A binder for this site on a TfoX N-terminal domain-containing protein, from an unclassified Chloroflexota bacterium, faced a mixed surface: greasy side chains lay beside exposed backbone groups and acidic residues. Covering the greasy parts releases water, but any polar group buried along the way needs a new partner.

Target sequence: MPYNLNLAQRIREILGVRSGLIEKKMFGGVGFLINGNMSCGVLGNDLIVRVGPDRNVSALSQAFAMPFLAPGGKPMAGWVLVALEGLQNDQDLQRWVEQGNEYAQSLPEKK

Starting nanobody (VHH): QVQLQESGGGLVQPGGSLRLSCAASGTSSSLSAAGWYRQAPGKERELVASIQNSGLTYYAESVEGRFTISRDNVKNTLYLQMNSLKPEDTAMYYCRDIRRNSWGQGTQVTVSS

A model of the two together, with the target as the first chain:
């Protein structure tokens, strides 16, 4: 099945039009990159967020947050999945998306 | 509404073992994505181990190779086998049904030399 199109649209509305934003296909879903750095995306019904390694432990303790595991079950430090059940409120989605944006913007630009 | 009750904690010497159980009630379905978290005094609660609906498991680096998470869908129970326990493992241990965002009340594990 494709990824949750409504969730992706909600993310687009939060991100708006901004310099350096690219939407890109990924692992049966969609990713949003800022200046070439992954910020967040949709994988199935879950939000994937790049919070960065320093925030990994605290993010994983938050409601509805889960480890992101690459194919083959390898954990990816600094990446979390957030279940759709925790994203019903637009403010909750916005808080997660902003974390991904902050981290992606903190990284050197990729070309 | 799911209710979660942990058991199996206690006082143990370094190098010992404990098996924690988390019985789920209030639902006939299996636990969804589920995990064990721990909180030591003055520290933030941290994910120790989780198991996805698929059966894929995750372990915090500090417990990898020593702890094993498992799930019995017939008994609707989550387990954490803890081997080679260290004083640093001393904490209140909580189970969680992640997609329902439900927590148990916790069970204390104390590893004391």
């Amino acid at each position: 099945m494709p990824y949750n199109l409504n969730l992706a649209q909600r993310i687009r509305e939060i991100l708006g039009v901004r310099s350096g934003l690219i939407e890109k296909k990924m692992f049966g879903g969609v990713g949003f990159l800022i200046n070439g750095n992954m910020s967040c995306g949709v994988l199935g019904n879950d939000l994937i967020v790049r919070v960065g390694p320093d925030r990994n432990v605290s993010a994983l303790s938050q409601a509805f947050a889960m480890p992101f595991l690459a194919p083959g079950g390898k954990p990816m430090a600094g990446w979390v999945l957030v279940a759709l059940e925790g994203l019903q409120n637009d403010q909750d989605l916005q808080r997660w998306v902003e974390q991904g944006n902050e981290y992606a913007q903190s990284l050197p630009e990729k070309k | 509404q799911v209710q979660l009750q942990e058991s199996g904690g206690g006082l143990v010497q370094p190098g010992g073992s404990l098996r924690l159980s988390c019985a789920a009630s209030g639902t006939s379905s299996s636990l969804s994505a589920a995990g064990w978290y721990r909180q030591a005094p003055g520290k933030e609660r941290e994910l120790v181990a989780s198991i996805q609906n698929s059966g894929l498991t995750y372990y915090a680096e500090s417990v990898e190779g020593r702890f094993t998470i498992s799930r019995d869908n017939v008994k609707n129970t989550l387990y954490l086998q803890m081997n080679s326990l260290k004083p640093e493992d001393t904490a209140m241990y909580y189970c969680r049904d992640i997609r329902r965002n439900s927590w148990g009340q916790g069970t204390q594990v104390t590893v004391s030399s």

Both chains are numbered sequentially, without an antibody scheme. All structures and outcomes here were computed, not measured, and real binding may differ.

At the start, the binder's framework L47 rested on target L60 and P67, and its CDR2 Y58 on P67, L69 and P75. From CDR3, R96 hydrogen-bonded to the target's Q62 backbone, I98 and N101 met its F64 region, and R99 paired with its acids. Each candidate was compared with the parent sequence, the best design up to that point.

## Candidate 1: positions 99 and 101

The binder took R to A at position 99 and N to G at position 101; predicted affinity fell sharply. R99 had formed salt bridges with target D46 and E85 and touched A83, while N101 had lain against target A63 and F64. With both side chains cut back, no reliable placement emerged, and neither change could be blamed alone.

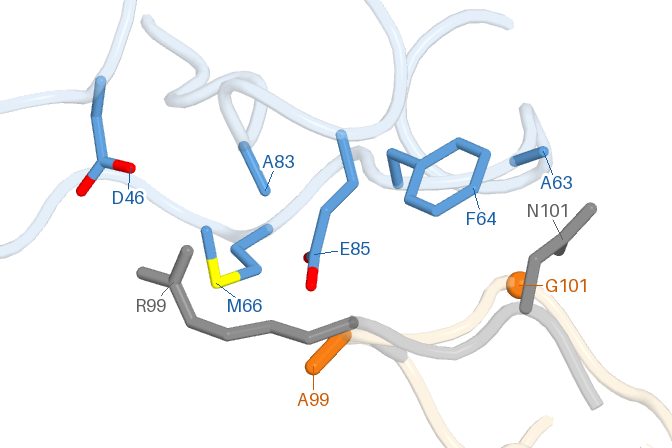
R to A at position 99 and N to G at position 101 near target D46, F64 and E85, with old side chains gray, new ones orange and target residues blue. Here and below, any dashes link polar atoms that lie close in one sampled model; only those that persist from model to model count as bonds in the text.

## Candidate 2: position 101

With N to Y at position 101, predicted affinity came out behind the parent sequence. Tyrosine kept contact with target F64 but not A63. Binder R96 also lost its bond to the target's Q62 backbone, and R99 left target A83, suggesting that the ring displaced CDR3.

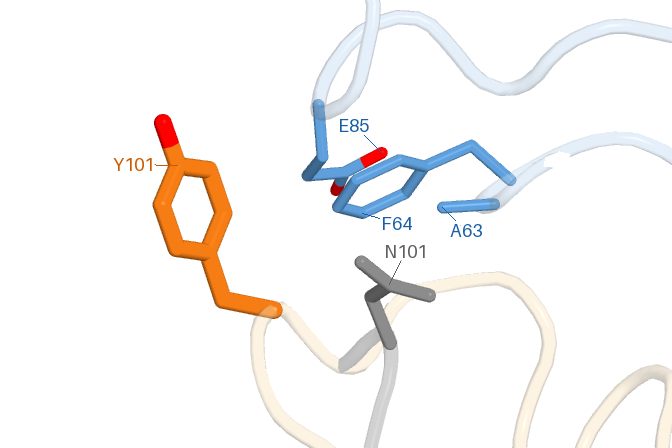
N to Y at position 101, with target A63, F64 and E85.

## Candidate 3: positions 56 and 58

The predicted effect of L to I at position 56 and Y to R at position 58 was strongly unfavorable. Binder L56 had only grazed target L69, whereas Y58 had covered P67, L69 and P75. The variant could not be placed reliably. Putting a charge on that nonpolar patch was a plausible cause, though the changes were not separated.

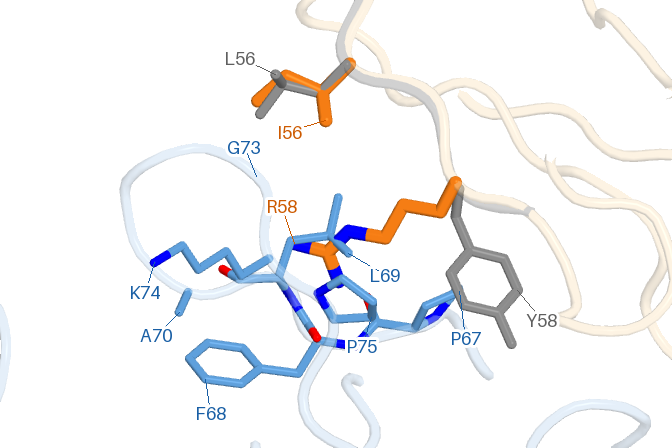
L to I at position 56 and Y to R at position 58, laid onto the earlier design's pose near target P67, L69 and P75.

## Candidate 4: position 56

L to G at position 56 left the modelled hold tighter, and this became the parent sequence. Glycine, like leucine, hardly reached target L69. However, binder Q52 now touched L69 and hydrogen-bonded to the target's P67 backbone, while Y58 traded L69 for L60. Binder R99 lost target A83 and E85. Glycine's flexibility may have let CDR2 settle differently.

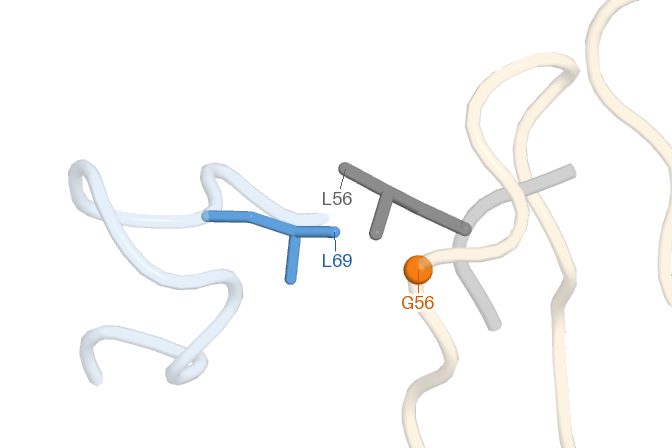
L to G at position 56, with target L69.

## Candidate 5: position 101

The binder took N to I at position 101; predicted affinity dropped steeply. Both residues touched target F64. Binder I98 gained target A65 and R99 shifted from M66 toward A83 and E85, while Y58 lost target P75. These exchanges did not explain so large a drop.

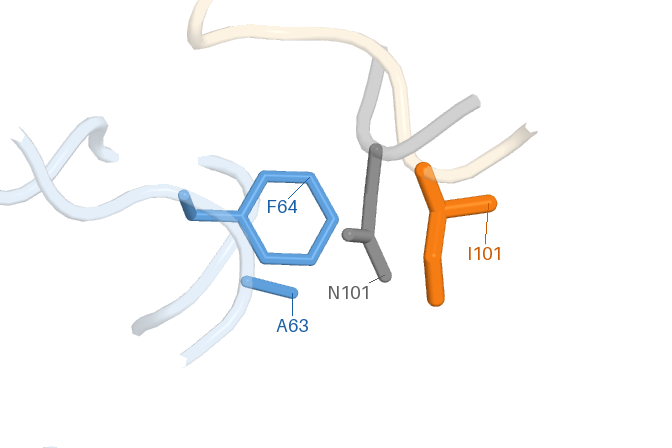
N to I at position 101, with target A63 and F64.

## Candidate 6: position 99

For R to K at position 99, computed affinity trailed the parent sequence. Lysine kept contact with target M66 and added A83, but lost the salt bridge to D46. Since the charge was unchanged, an actual polar contact with D46 seemed to matter more than charge alone.

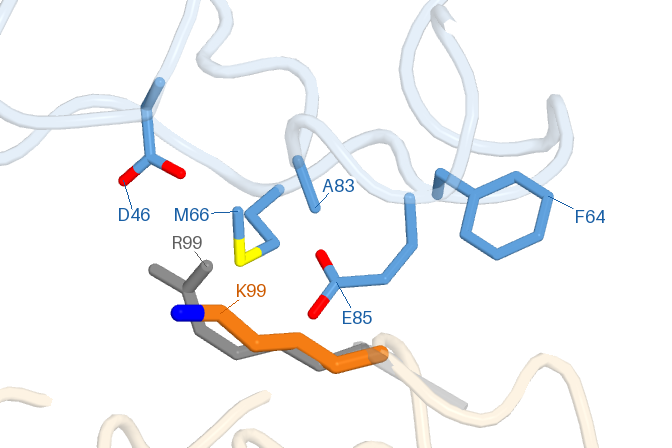
R to K at position 99, with target D46, M66 and A83.

## Candidate 7: position 98

I to E at position 98 had an unfavorable predicted effect. Isoleucine had touched target F64 and M66; glutamate kept only M66. Binder S50 reached target P67, and Y58 and R96 gained hydrogen bonds to target N56 and the A65 backbone, respectively. Stripping water from a carboxylate beside nonpolar residues probably cost more than these returned.

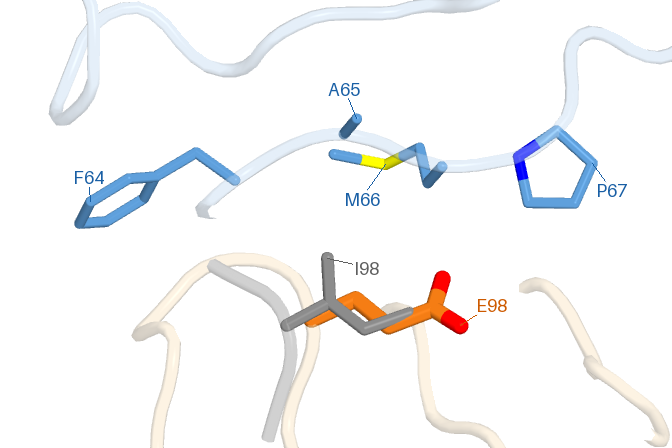
I to E at position 98, with target F64, M66 and P67.

## Candidate 8: position 96

R to W at position 96 left the modelled hold far looser. In this parent sequence, arginine only brushed the target from S61 through F64, yet tryptophan gave no dependable pose. Such light contacts explained little, though the rigid indole may not have fitted.

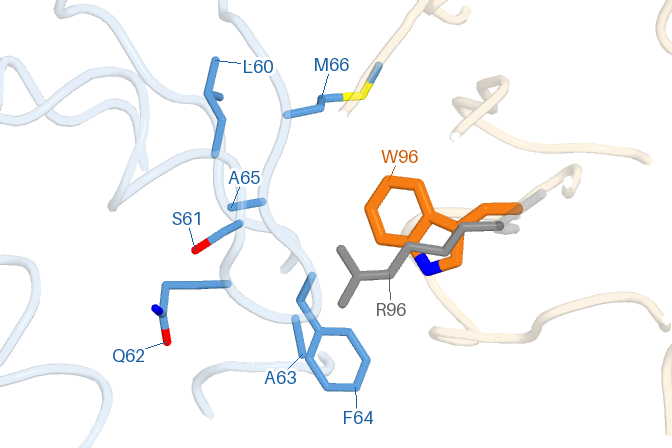
R to W at position 96, with the target stretch from L60 to M66.

## Candidate 9: position 98

The binder took I to F at position 98; predicted affinity rose, and the change was carried forward. Phenylalanine exchanged target F64 for P67 while keeping M66, and both methionine and proline suit an aromatic face. Binder Y37 now met target L60 and S61 and hydrogen-bonded to the L60 backbone. Those gains apparently outweighed the loss of binder Q52's bond to target P67 and Y58's contact with L60.

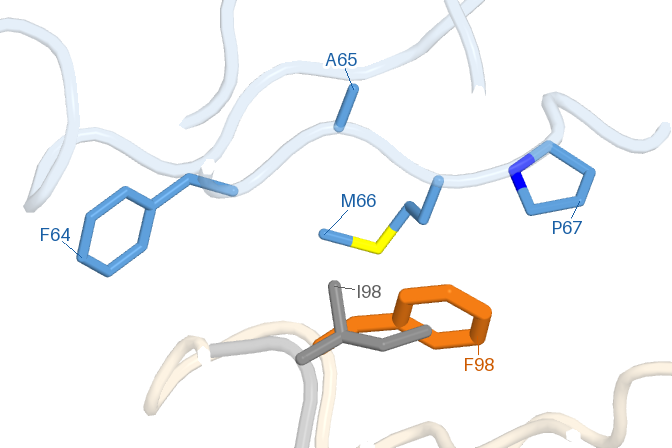
I to F at position 98, with target F64, M66 and P67.

## Candidate 10: position 99

With R to E at position 99, expected affinity came out far behind the parent sequence. Arginine had paired with target D46 and leaned on M66. Glutamate yielded no reliable complex, plausibly because it brought a negative charge toward the target's D46 and E85.

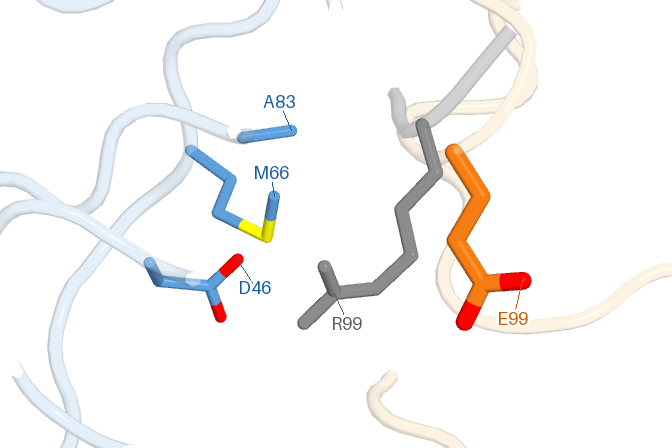
R to E at position 99, with target D46, M66 and A83.

## Candidate 11: position 96

The predicted effect of R to F at position 96 was heavily unfavorable. By now arginine hydrogen-bonded to the target backbone at L60, Q62 and A65. Phenylalanine has no side-chain donor to offer backbone carbonyls, which may be why no convincing pose remained.

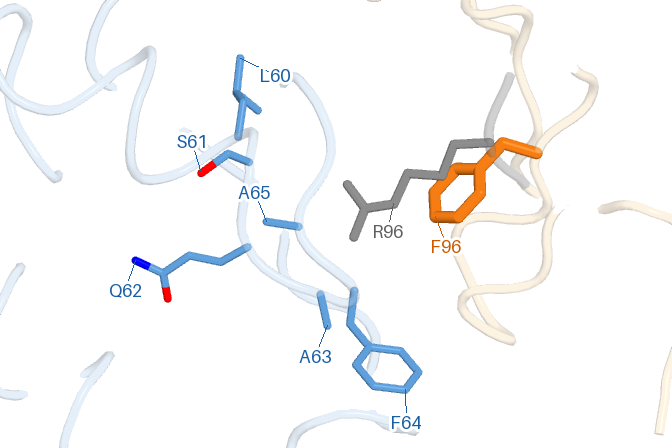
R to F at position 96, with target L60, Q62 and A65.

## Candidate 12: positions 96 and 99

R to Y at position 96 and R to I at position 99 left the modelled hold much looser. Tyrosine bonded to the target's F64 backbone instead of L60, Q62 and A65, and isoleucine gave up target D46 and M66 for contact with E85. Binder Y37 and R45 lost contacts around target S61, while Q52 and F98 gained some from A65 to P67. The lost polar pairings probably mattered, but the cost could not be divided between the changes.

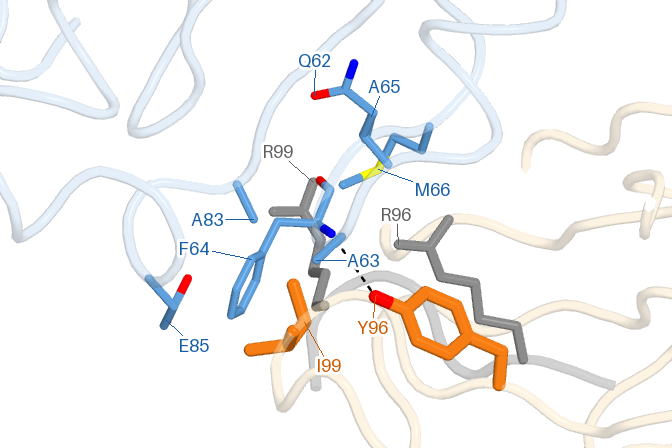
R to Y at position 96 and R to I at position 99, with target F64, M66 and E85.

## Candidate 13: position 50

The binder took S to D at position 50; predicted affinity decreased greatly. Aspartate touched target P67 as serine had, and binder Y37 lost target S61. The contacts changed little, so the penalty may have come from burying a charge against proline.

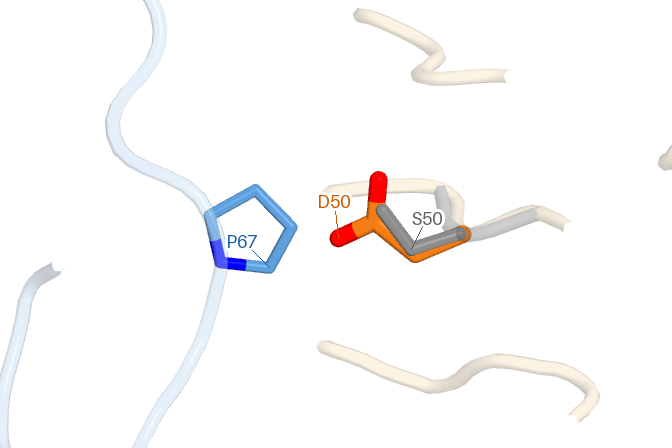
S to D at position 50, with target P67.

## Candidate 14: position 50

For S to H at position 50, computed affinity fell far short of the parent sequence. Histidine also touched target P67; binder F98 gained target A65, and Y37 again lost S61. Charge alone could hardly explain both substitutions, so this CDR2 position perhaps had little room beyond serine.

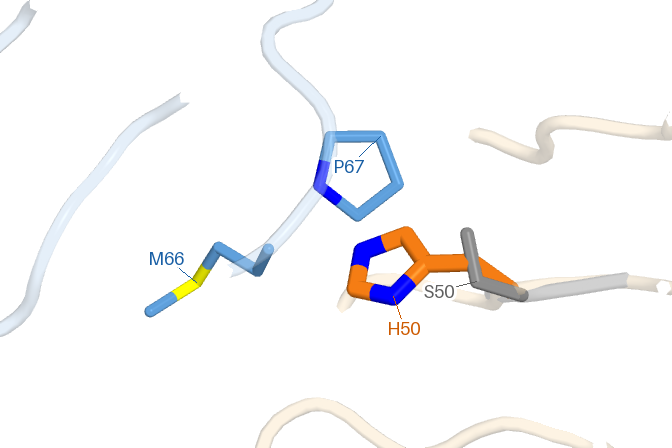
S to H at position 50, with target M66 and P67.

## Candidate 15: positions 52 and 99

Q to M at position 52 and R to Y at position 99 had a favorable predicted effect, and both entered the parent sequence. Glutamine had touched only target L69; methionine spread its flexible, nonpolar chain over M66, P67 and L69. Tyrosine replaced the salt bridge to target D46 with a hydrogen bond and lay against D46, M66 and A83. A positive charge thus appeared dispensable here, though neither change could claim the gain alone.

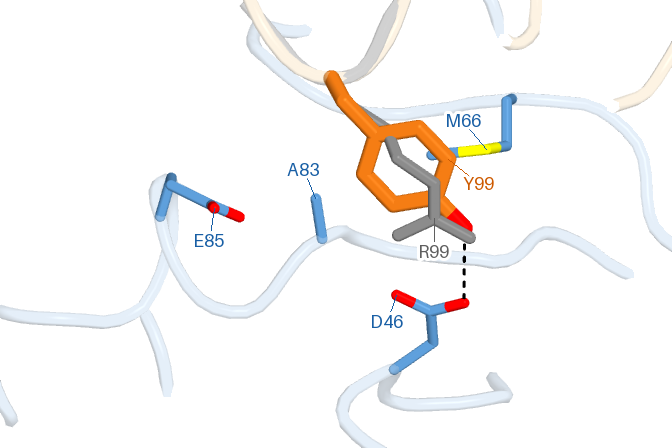
Q to M at position 52 and R to Y at position 99, in a close-up with target D46, M66 and A83.

## Candidate 16: positions 99 and 101

Y to R at position 99 and N to W at position 101 left the modelled hold far looser. Arginine formed salt bridges with target D46 and E85 but lost M66. Tryptophan still touched target A63 and F64, without asparagine's bond to the F64 backbone. Binder E44, R45 and R96 lost contacts with target V57, S61 and L60, respectively. Bulk at 101 may have pried the interface open, though the changes were not tested separately on this parent.

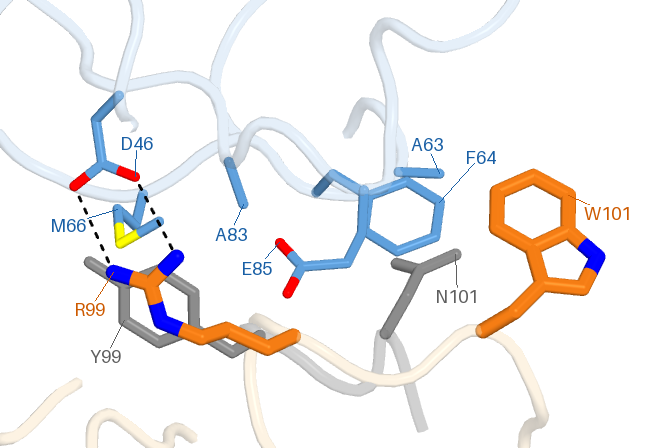
Y to R at position 99 and N to W at position 101, with target D46, F64 and E85.

## The final design

Candidate 15 was the best overall, with a confidently modelled interface and far stronger predicted binding than the start. It carried M52, G56, F98 and Y99.

Final sequence: QVQLQESGGGLVQPGGSLRLSCAASGTSSSLSAAGWYRQAPGKERELVASIMNSGGTYYAESVEGRFTISRDNVKNTLYLQMNSLKPEDTAMYYCRDFYRNSWGQGTQVTVSS

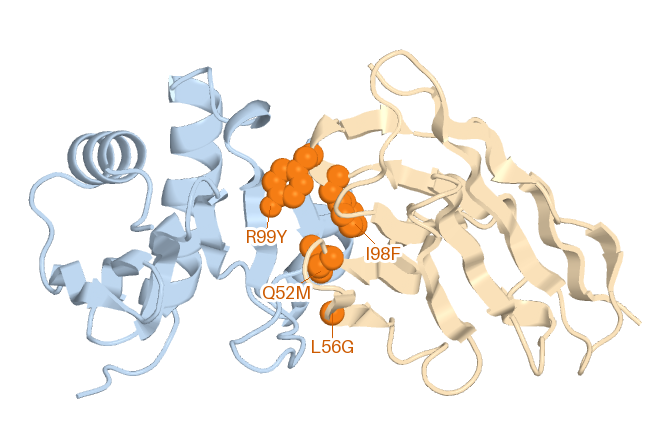
The whole final complex, with the target pale blue, the binder pale orange and side chains that differ from the start as orange spheres.

The predictions favored nonpolar cover for the target's M66, P67, L69 and P75, supplied by binder L47, M52, Y58 and F98, with glycine at 56 and a small serine at 50. The target backbone from L60 to A65 was served by hydrogen bonds from binder Y37, R96 and N101, while the binder's R45 backbone bonded to target S61. At binder position 99, they favored a side chain able to bond to target D46 while covering M66, as arginine and tyrosine did.

They disfavored acids at binder positions 50, 98 and 99, aromatic rings in place of R96, and larger residues in place of S50 or N101. Overall, they favored a binder that covered the greasy ridge while leaving the neighboring backbone and D46 with polar partners.